Side-chain changes in a minibinder for Ktr system potassium uptake protein A

The target is Ktr system potassium uptake protein A from Bacillota.

Target sequence: MKSILLIGLGRFGKHLARMLSTYDHDILAIDMDEEKVNEVLPYVANAEIGHITSEAYIASLGVNNFDVCIVAIGDNFQNSLEATALLKEHGAKYVISRADSDSHAKLLRLVGADETVYPEKDRANRLAVQLSSKSVLDYYELTPNYSIYEIPVPGKWVGKSIGEIGVRTNYNVSVLAVKAKDCTTDLLPMPKADYVFNAGETIIVFGHKDDVNRLINTV

Starting binder sequence: VTQEELEERAAAAAAFLWELFGRAGVTPAEFKRLMRDFAYDPDFRRQDPEGARILQVLHAEAVIMLS

The two are predicted to dock like this:
């Protein structure tokens, strides 16, 4: 359970409010636009219309009492930066701000964001990987060259142990977990070298994109 | 990618892995230990120093997240 302040109820903010409401959180949602506030009232009990770039308004919220403050403003660069700065100036414990570009993300960090989220870039990268590889089920970028992937166990690995395959030595990837067939939540974290892969399993791997691509394309 | 950007992405990745591992019954202490063992494996560090450094950032963010 967290106490969350969410500022900005455009498309991203509205979806975030809806998804957060499925968890046990105390959420205060704010936008300057009455229609946007009204759209989230079915799932967020505490929503209000507010001037998010007004110092007096931000001060009145007691932003230091929230565990997390989120600036989800996506259509106004200046309001995004001003709201982020005001939250931090008034003692917000942790500020997450939505970015619309790499330069926007850099500026948000400079004015006080503890974390930035660039959903369009992140989703586009994830989609590009998924469309460009028929085997990739999920993808999490850490750097341009290193990511975490969820992929089916390669067919030639079935019936062999991690040690027999030489997953690190021959493929230069790290198996972080194995997931059972049928997308269950049954997960074997950090399998040891004696673990034998079964048909229909998926693996969560960390590695360089070239190494993972080579793995995905292994016959 | 700046160190700060890597730390942000590593924090998010640690949270993602924690949701998966926690549902499997892994304790916070076990998760931190498993991440450390993976990031500081001597053979991995020798074979892929850059990958090992990135996993070490991931481990550090897992420690911060679960402290």
């Amino acid at each position: 359970m967290k106490s969350i302040l969410l500022i900005g109820l455009g498309r991203f903010g509205k979806h975030l409010a809806r998804m957060l409401s499925t968890y046990d959180h105390d959420i205060l949602a704010i936008d300057m636009d009455e229609e946007k506030v009204n759209e989230v009232l079915p799932y967020v009990a505490n929503a209000e219309i507010g001037h998010i770039t007004s110092e007096a308004y931000i001060a009145s919220l007691g932003v230091n009492n929230f565990d997390v403050c989120i600036v989800a403003i996506g259509d106004n660069f200046q309001n995004s930066l001003e709201a982020t700065a005001l939250l931090k100036e008034h003692g917000a414990k942790y500020v997450i701000s939505r970015a619309d570009s790499d330069s926007h993300a850099k500026l948000l960090r400079l004015v006080g964001a503890d974390e930035t989220v660039y959903p369009e870039k992140d989703r586009a990268n994830r989609l590009a990987v998924q469309l460009s590889s028929k085997s990739v089920l999920d993808y999490y970028e850490l750097t341009p060259n290193y990511s975490i992937y969820e992929i089916p166990v390669p067919g030639k690995w079935v019936g062999k142990s991690i040690g027999e395959i030489g997953v690190r030595t021959n493929y230069n990837v790290s198996v972080l977990a194995v997931k059972a067939k049928d997308c269950t939540t049954d997960l074997l974290p950090m399998p040891k070298a004696d673990y034998v892969f079964n048909a229909g399993e998926t693996i969560i791997v960390f590695g360089h994109k070239d190494d993972v691509n080579r793995l995905i394309n292994t016959v | 990618v700046t160190q700060e950007e890597l730390e942000e992405r590593a924090a998010a990745a640690a949270a993602f892995l924690w949701e998966l591992f926690g549902r499997a019954g892994v304790t916070p202490a076990e998760f931190k230990r498993l991440m450390r063992d993976f990031a500081y494996d001597p053979d991995f560090r020798r074979q892929d120093p850059e990958g090992a450094r990135i996993l070490q950032v991931l481990h550090a963010e897992a420690v911060i997240m679960l402290s």

All structures and effects on binding described here are computed predictions, not measurements.

The starting binder serves as the first template, the design against which a mutant is compared. The first mutant has tyrosine in place of Phe21, a residue of binder helix 1 that rests against target Ala177, Leu187, Pro189 and Met190. This variant shows essentially unchanged predicted binding. The tyrosine gains a hydrogen bond to the backbone of target Leu176 and keeps the old contacts except Met190. The new bond may only repay the cost of taking a hydroxyl group out of water. The template keeps Phe21.

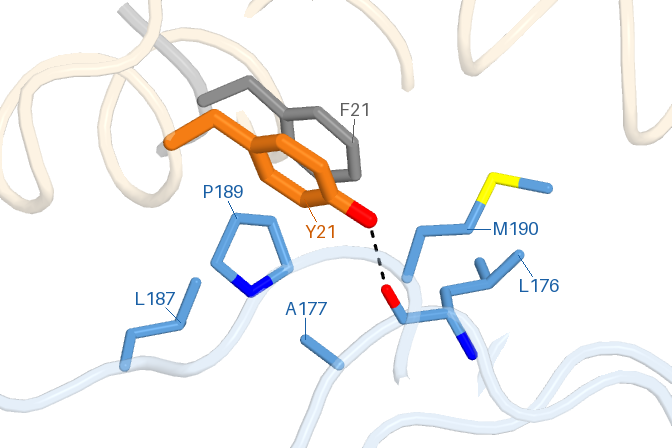
Tyrosine (orange) in place of binder Phe21 (gray), with target Leu176, Ala177, Leu187, Pro189 and Met190 in blue. These views use one predicted model apiece and draw its polar contacts as dashes; the text goes by what most predictions agree on, which may be fewer bonds.

The next mutant has proline in place of Leu17, in helix 1, and alanine in place of Leu34, in helix 2. The leucines touch target Leu176 and Met190, respectively. With these mutations, modelled binding comes out far weaker than for the template, and neither is kept. The binder shifts on the target: Pro17 meets target Tyr140 and Ile148, Ala34 still reaches Met190, and binder Arg9 loses its salt bridge to target Glu141. Proline cannot donate a backbone hydrogen bond and probably distorts the helix, although the smaller side chain at position 34 may also contribute.

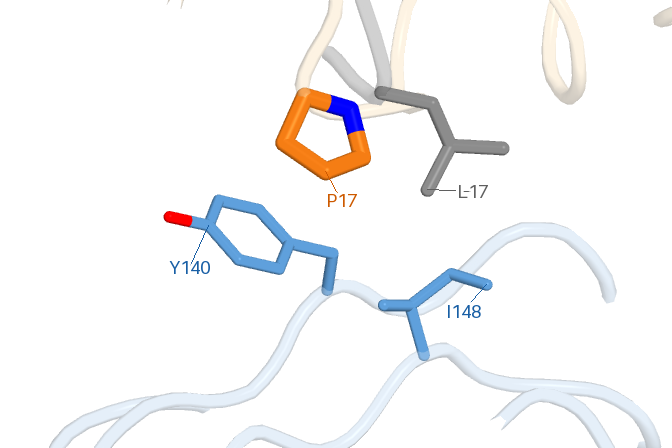
Proline in place of binder Leu17, with the old binder laid onto the new pose beside target Tyr140 and Ile148.

Histidine in place of Glu4 alters a helix 1 residue that lies against target Arg109 and forms a salt bridge with it. Relative to the template, the mutation is predicted to make an equivalent binder. Histidine preserves the contact without the charge pairing, which suggests that this salt bridge adds little. Glu4 stays.

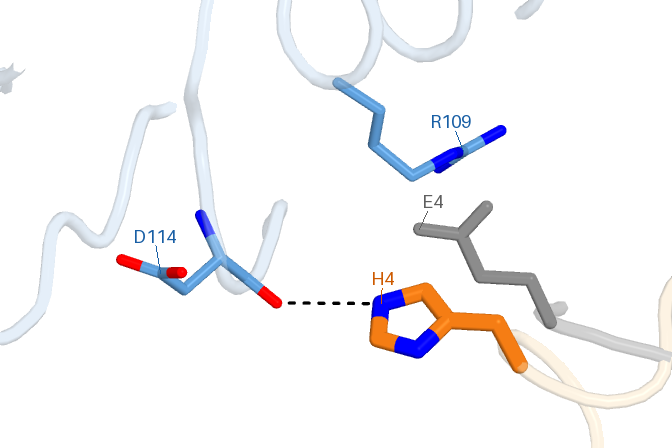
Histidine in place of binder Glu4, with target Arg109 and Asp114.

Glutamate in place of Val1 is combined with histidine in place of Asp48, both in loop regions of the binder. Val1 touches target Thr143 and Pro144, while Asp48 sits against target Tyr146 and hydrogen-bonds to it. With the pair introduced, computed affinity falls. Glu1 keeps the valine's contacts, but His48 leaves Tyr146 to bond with target Asn172, and binder Gln47 loses its hydrogen bonds to Asn172 and the backbone of target Arg168. This disturbed polar network is a plausible cause, though a cost from the new charge at position 1 cannot be excluded. Both mutations are dropped.

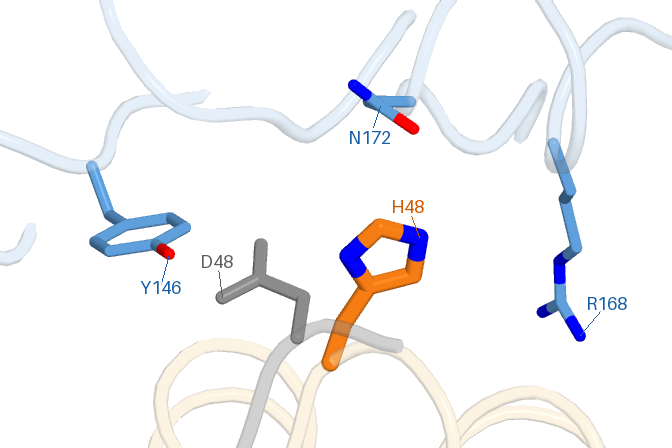
Histidine in place of binder Asp48, with target Tyr146, Arg168 and Asn172.

Methionine in place of Val1 is evaluated together with lysine in place of Leu20. The valine contacts target Thr143 and Pro144, and the leucine, in helix 1, contacts target Leu187. The resulting mutant is expected to bind more tightly than the template. Met1 touches only Thr143, whereas Lys20 forms salt bridges with target Asp138 and Glu150. Pairing with these acidic strand residues probably outweighs repulsion from nearby target Lys179, but neither mutation is tested alone. Both enter the template.

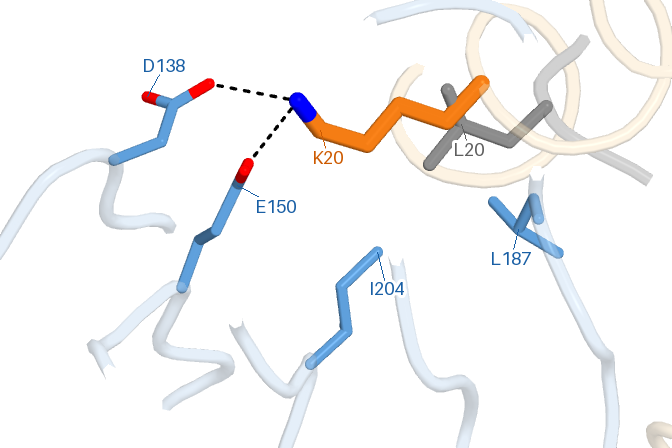
Lysine in place of binder Leu20, with target Asp138, Glu150, Leu187 and Ile204.

Tyrosine in place of Phe16 adds a hydroxyl group to a helix 1 ring that lies on target Asp138 and Tyr140. The variant shows about the same predicted binding as the template. Its ring keeps both contacts, and the hydroxyl forms a hydrogen bond to Asp138. As at position 21, a bond to the target seems to be worth little more than the bonds to water it replaces. Phe16 is retained.

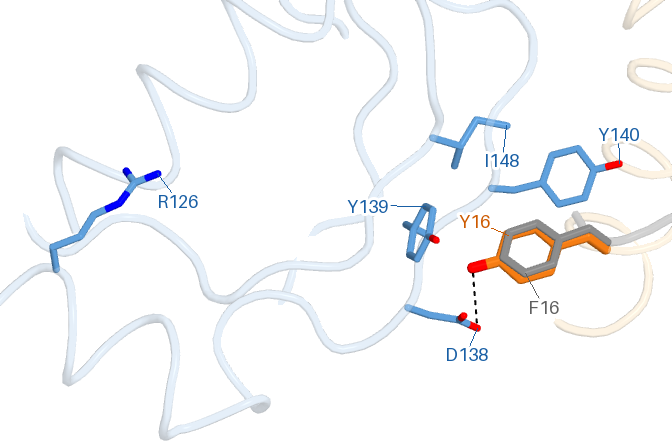
Tyrosine in place of binder Phe16, with target Arg126, Asp138, Tyr139, Tyr140 and Ile148.

In binder helix 4, methionine goes in place of Leu55, which leans on target Phe206. With this mutation, modelled binding comes out stronger than for the template. Met55 has the same partner, while elsewhere binder Phe16 gains contact with target Tyr139, binder Lys20 settles against target Asp138 and Ile204, and binder Asp37 leaves target Met190. The flexible, sulfur-containing side chain may fit the aromatic ring more comfortably and let the whole binder seat more closely. Met55 is carried forward.

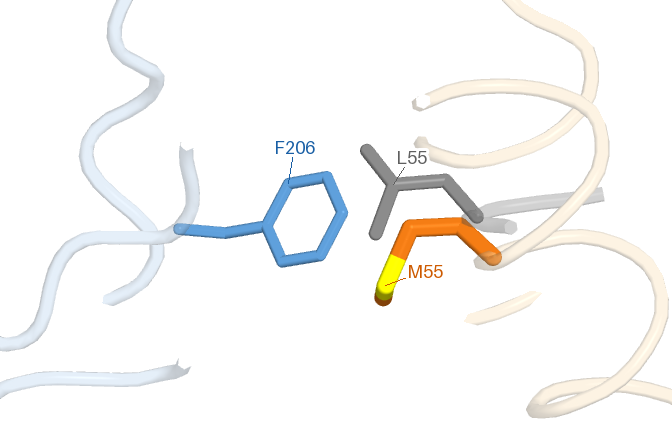
Methionine in place of binder Leu55, with target Phe206.

Glycine in place of Ala12 removes a helix 1 methyl group that touches target Tyr140. Relative to the template, this makes a better binder in the prediction. Gly12 only grazes Tyr140 and no new contacts appear, so the contacts do not explain the gain. Glycine usually destabilizes a helix, but here it may ease a close approach to the target's ring. It joins the template.

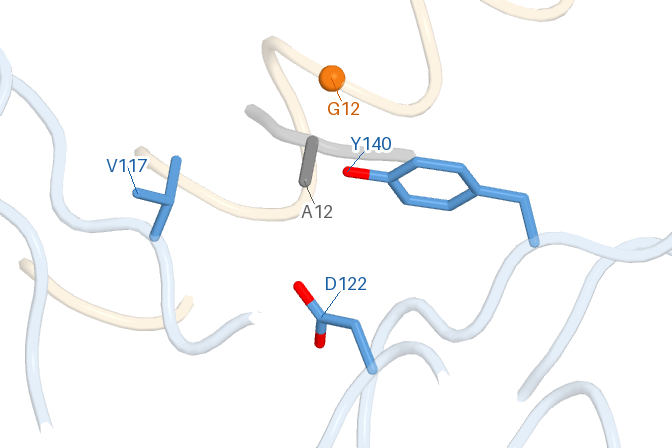
Glycine in place of binder Ala12, with target Val117, Asp122 and Tyr140.

Another mutant has isoleucine in place of Ala10, in helix 1, and valine in place of Leu58, in helix 4. Both original residues lightly brush target Leu142, and Leu58 also just reaches target Ile148. With these mutations introduced, predicted affinity falls. Both new residues remain marginal contacts of Leu142, with Ile10 also near target Thr143 and Val58 out of reach of Ile148. Binder Leu6 replaces Met1 against Thr143, and binder Glu5 comes close to the like charge of target Asp102. Isoleucine and valine branch near the backbone and suit helices less well, which may contribute, but their effects cannot be separated. The template is unchanged.

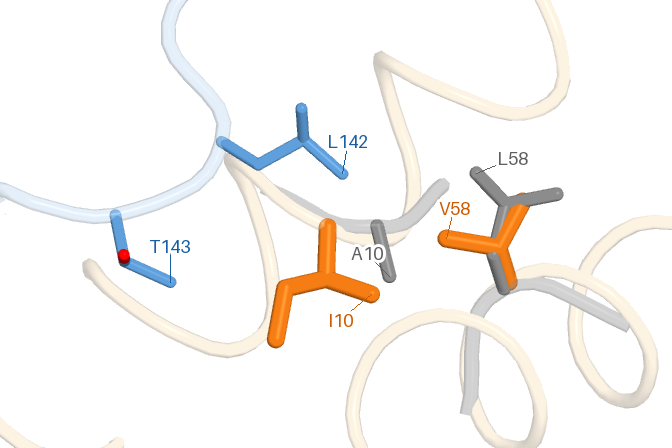
Isoleucine in place of binder Ala10 and valine in place of Leu58, with the old binder laid onto the new pose beside target Leu142 and Thr143.

Next to be evaluated is glycine in place of Asp41, a binder loop residue that forms a salt bridge with target Arg168. The mutant is computed to bind about as tightly as the template. Glycine makes no lasting contact with the target, so the salt bridge appears dispensable, as charge pairs exposed to water often are. The mutation is not adopted.

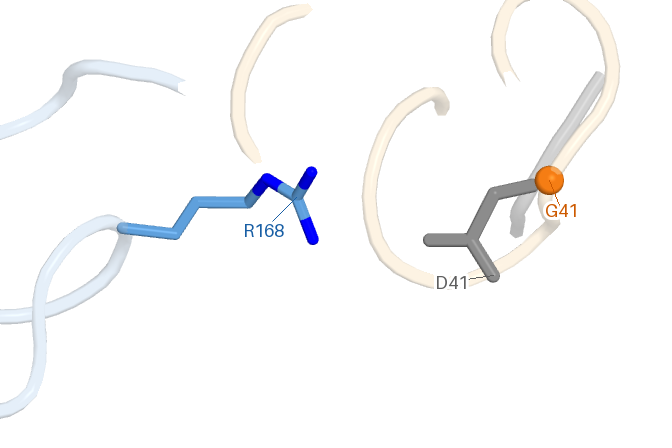
Glycine in place of binder Asp41, with target Arg168.

Glycine in place of Phe21 removes the ring that, in the current template, covers target Ala177, Leu187 and Pro189. This variant shows much poorer predicted binding. Gly21 scarcely reaches Leu187, and although binder Ala13 gains a backbone hydrogen bond to target Tyr140, binder Phe16 and Phe38 lose contact with target Tyr139 and Phe206, respectively. Since tyrosine is tolerated here, this nonpolar patch probably needs a large side chain to cover it, and glycine may also loosen the helix. Phe21 remains.

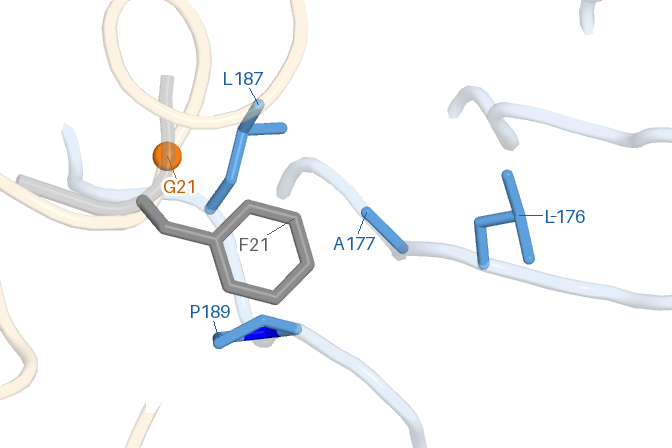
Glycine in place of binder Phe21, with target Leu176, Ala177, Leu187 and Pro189.

Methionine in place of Ala24 is paired with asparagine in place of Phe44. Ala24, in helix 1, touches target Leu187, and Phe44, in helix 3, lies against target Arg168 and Phe206. With both mutations, modelled binding comes out weaker than for the template. Met24 still touches Leu187, but Asn44 makes only glancing contact with target Arg168 and Ser174, and the salt bridge from binder Asp41 disappears. That bridge seemed dispensable earlier, so lost aromatic packing is the likelier cause, although Met24 may share responsibility. Neither mutation is kept.

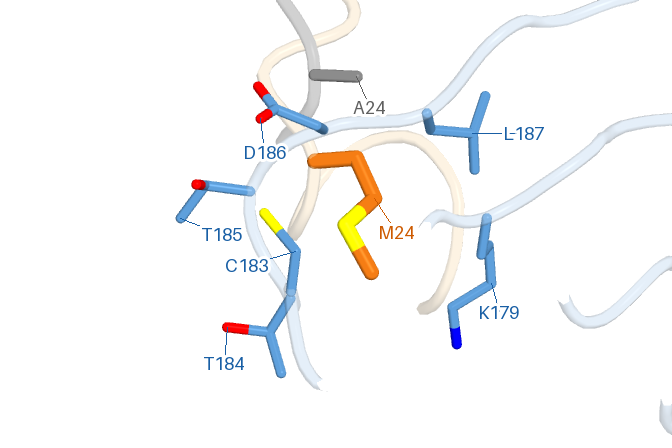
Methionine in place of binder Ala24, with target residues including Lys179, Thr185 and Leu187.

Isoleucine in place of Glu50 changes a helix 4 residue that rests on target Tyr146. Relative to the template, the mutation gives a binder of similar expected strength. Isoleucine rests on the same ring, suggesting that the contact relies on the carbon portion of the side chain and has no need of a charge. The template keeps Glu50.

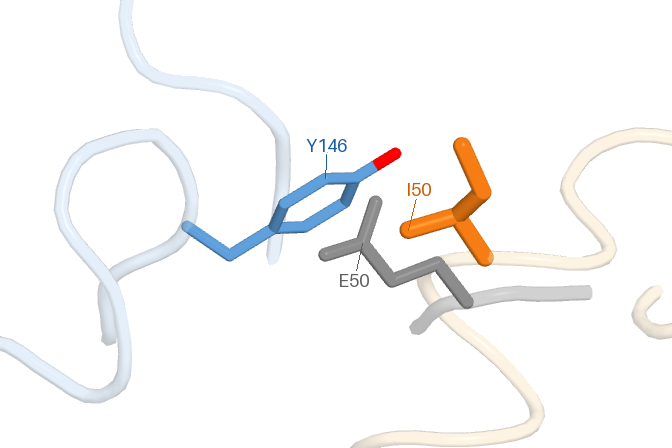
Isoleucine in place of binder Glu50, with target Tyr146.

Tyrosine in place of Ala13 enlarges a helix 1 residue that sits against target Tyr140 and Leu142. With it introduced, predicted affinity falls sharply. Tyr13 keeps those partners, reaches target Ile148 and Phe206, and forms a backbone hydrogen bond to Tyr140. However, binder Arg9 loses its hydrogen bonds to target Tyr140 and Glu141, and binder Phe16 leaves target Tyr139. The bulky ring probably disturbs the close fit of the helix along this strand, gaining contacts at its neighbors' expense. Ala13 stays.

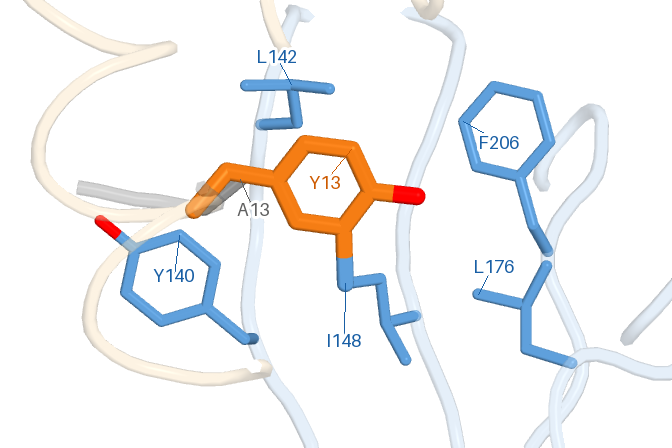
Tyrosine in place of binder Ala13, with target Tyr140, Leu142, Ile148, Leu176 and Phe206.

Valine in place of Leu34 is evaluated with leucine in place of Glu50. In the template, Leu34 contacts target Pro189 and Met190, and Glu50 contacts target Tyr146. The resulting mutant is predicted to bind about as tightly as the template. Leu50 stays on Tyr146, and Val34 keeps Pro189 while binder Asp37 picks up Met190. Binder Phe38 trades target Phe206 for Val175, and Asp41 loses its salt bridge. These small rearrangements appear to balance, and the mutations are not carried forward.

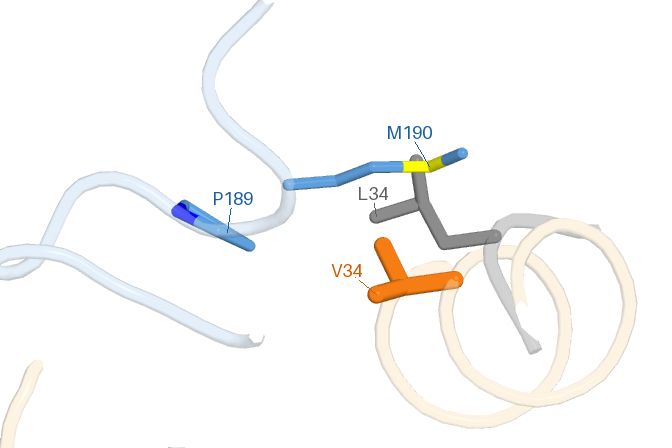
Valine in place of binder Leu34, with target Pro189 and Met190.

The best design of the series has methionine in place of Val1, glycine in place of Ala12, lysine in place of Leu20 and methionine in place of Leu55. It is predicted to bind far better than the starting binder, and its interface is modelled with confidence.

Final binder sequence: MTQEELEERAAGAAAFLWEKFGRAGVTPAEFKRLMRDFAYDPDFRRQDPEGARIMQVLHAEAVIMLS

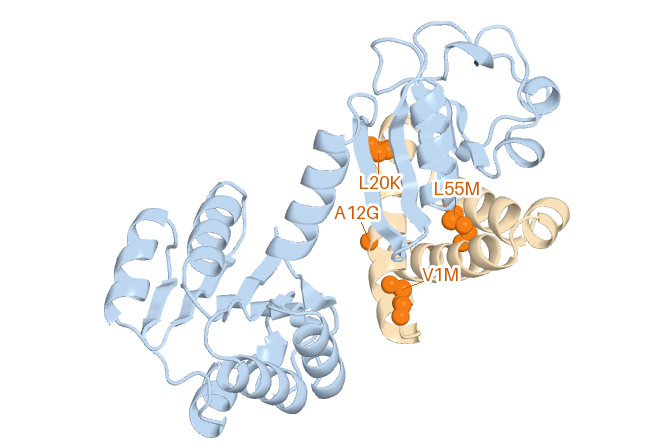
The whole final complex, with the target in pale blue, the binder in pale orange and the side chains that differ from the start as orange spheres.

The predictions favor a binder whose first helix lies close along the target strand from Asp138 to Thr143. That fit appears to need small residues, glycine at binder position 12 and alanine at 13, flanked by the hydrogen bonds of Arg9 and the nonpolar packing of Phe16 and Leu17. Further along the helix, the favored design has lysine at 20 facing target Asp138 and Glu150, and an aromatic ring at 21 covering target Ala177, Leu187 and Pro189. Tyrosine does about as well as phenylalanine at both 16 and 21. Elsewhere, binder Phe38, Phe44, Ile54 and Met55 gather around target Phe206, with methionine preferred to leucine at 55, while binder Gln47 and Asp48 supply hydrogen bonds to target Asn172 and Tyr146.

Binder positions 4, 41 and 50 tolerate the uncharged replacements tried, so their negative charges seem optional. The predictions argue most directly against a bulky ring at 13 and against removing the side chain at 21. On the less certain evidence of paired mutations, they also discourage proline at 17, a small polar residue at 44, histidine at 48, and isoleucine at 10 together with valine at 58. Overall, they favor close fit and well-covered nonpolar surfaces over the simple addition of contacts or hydrogen bonds.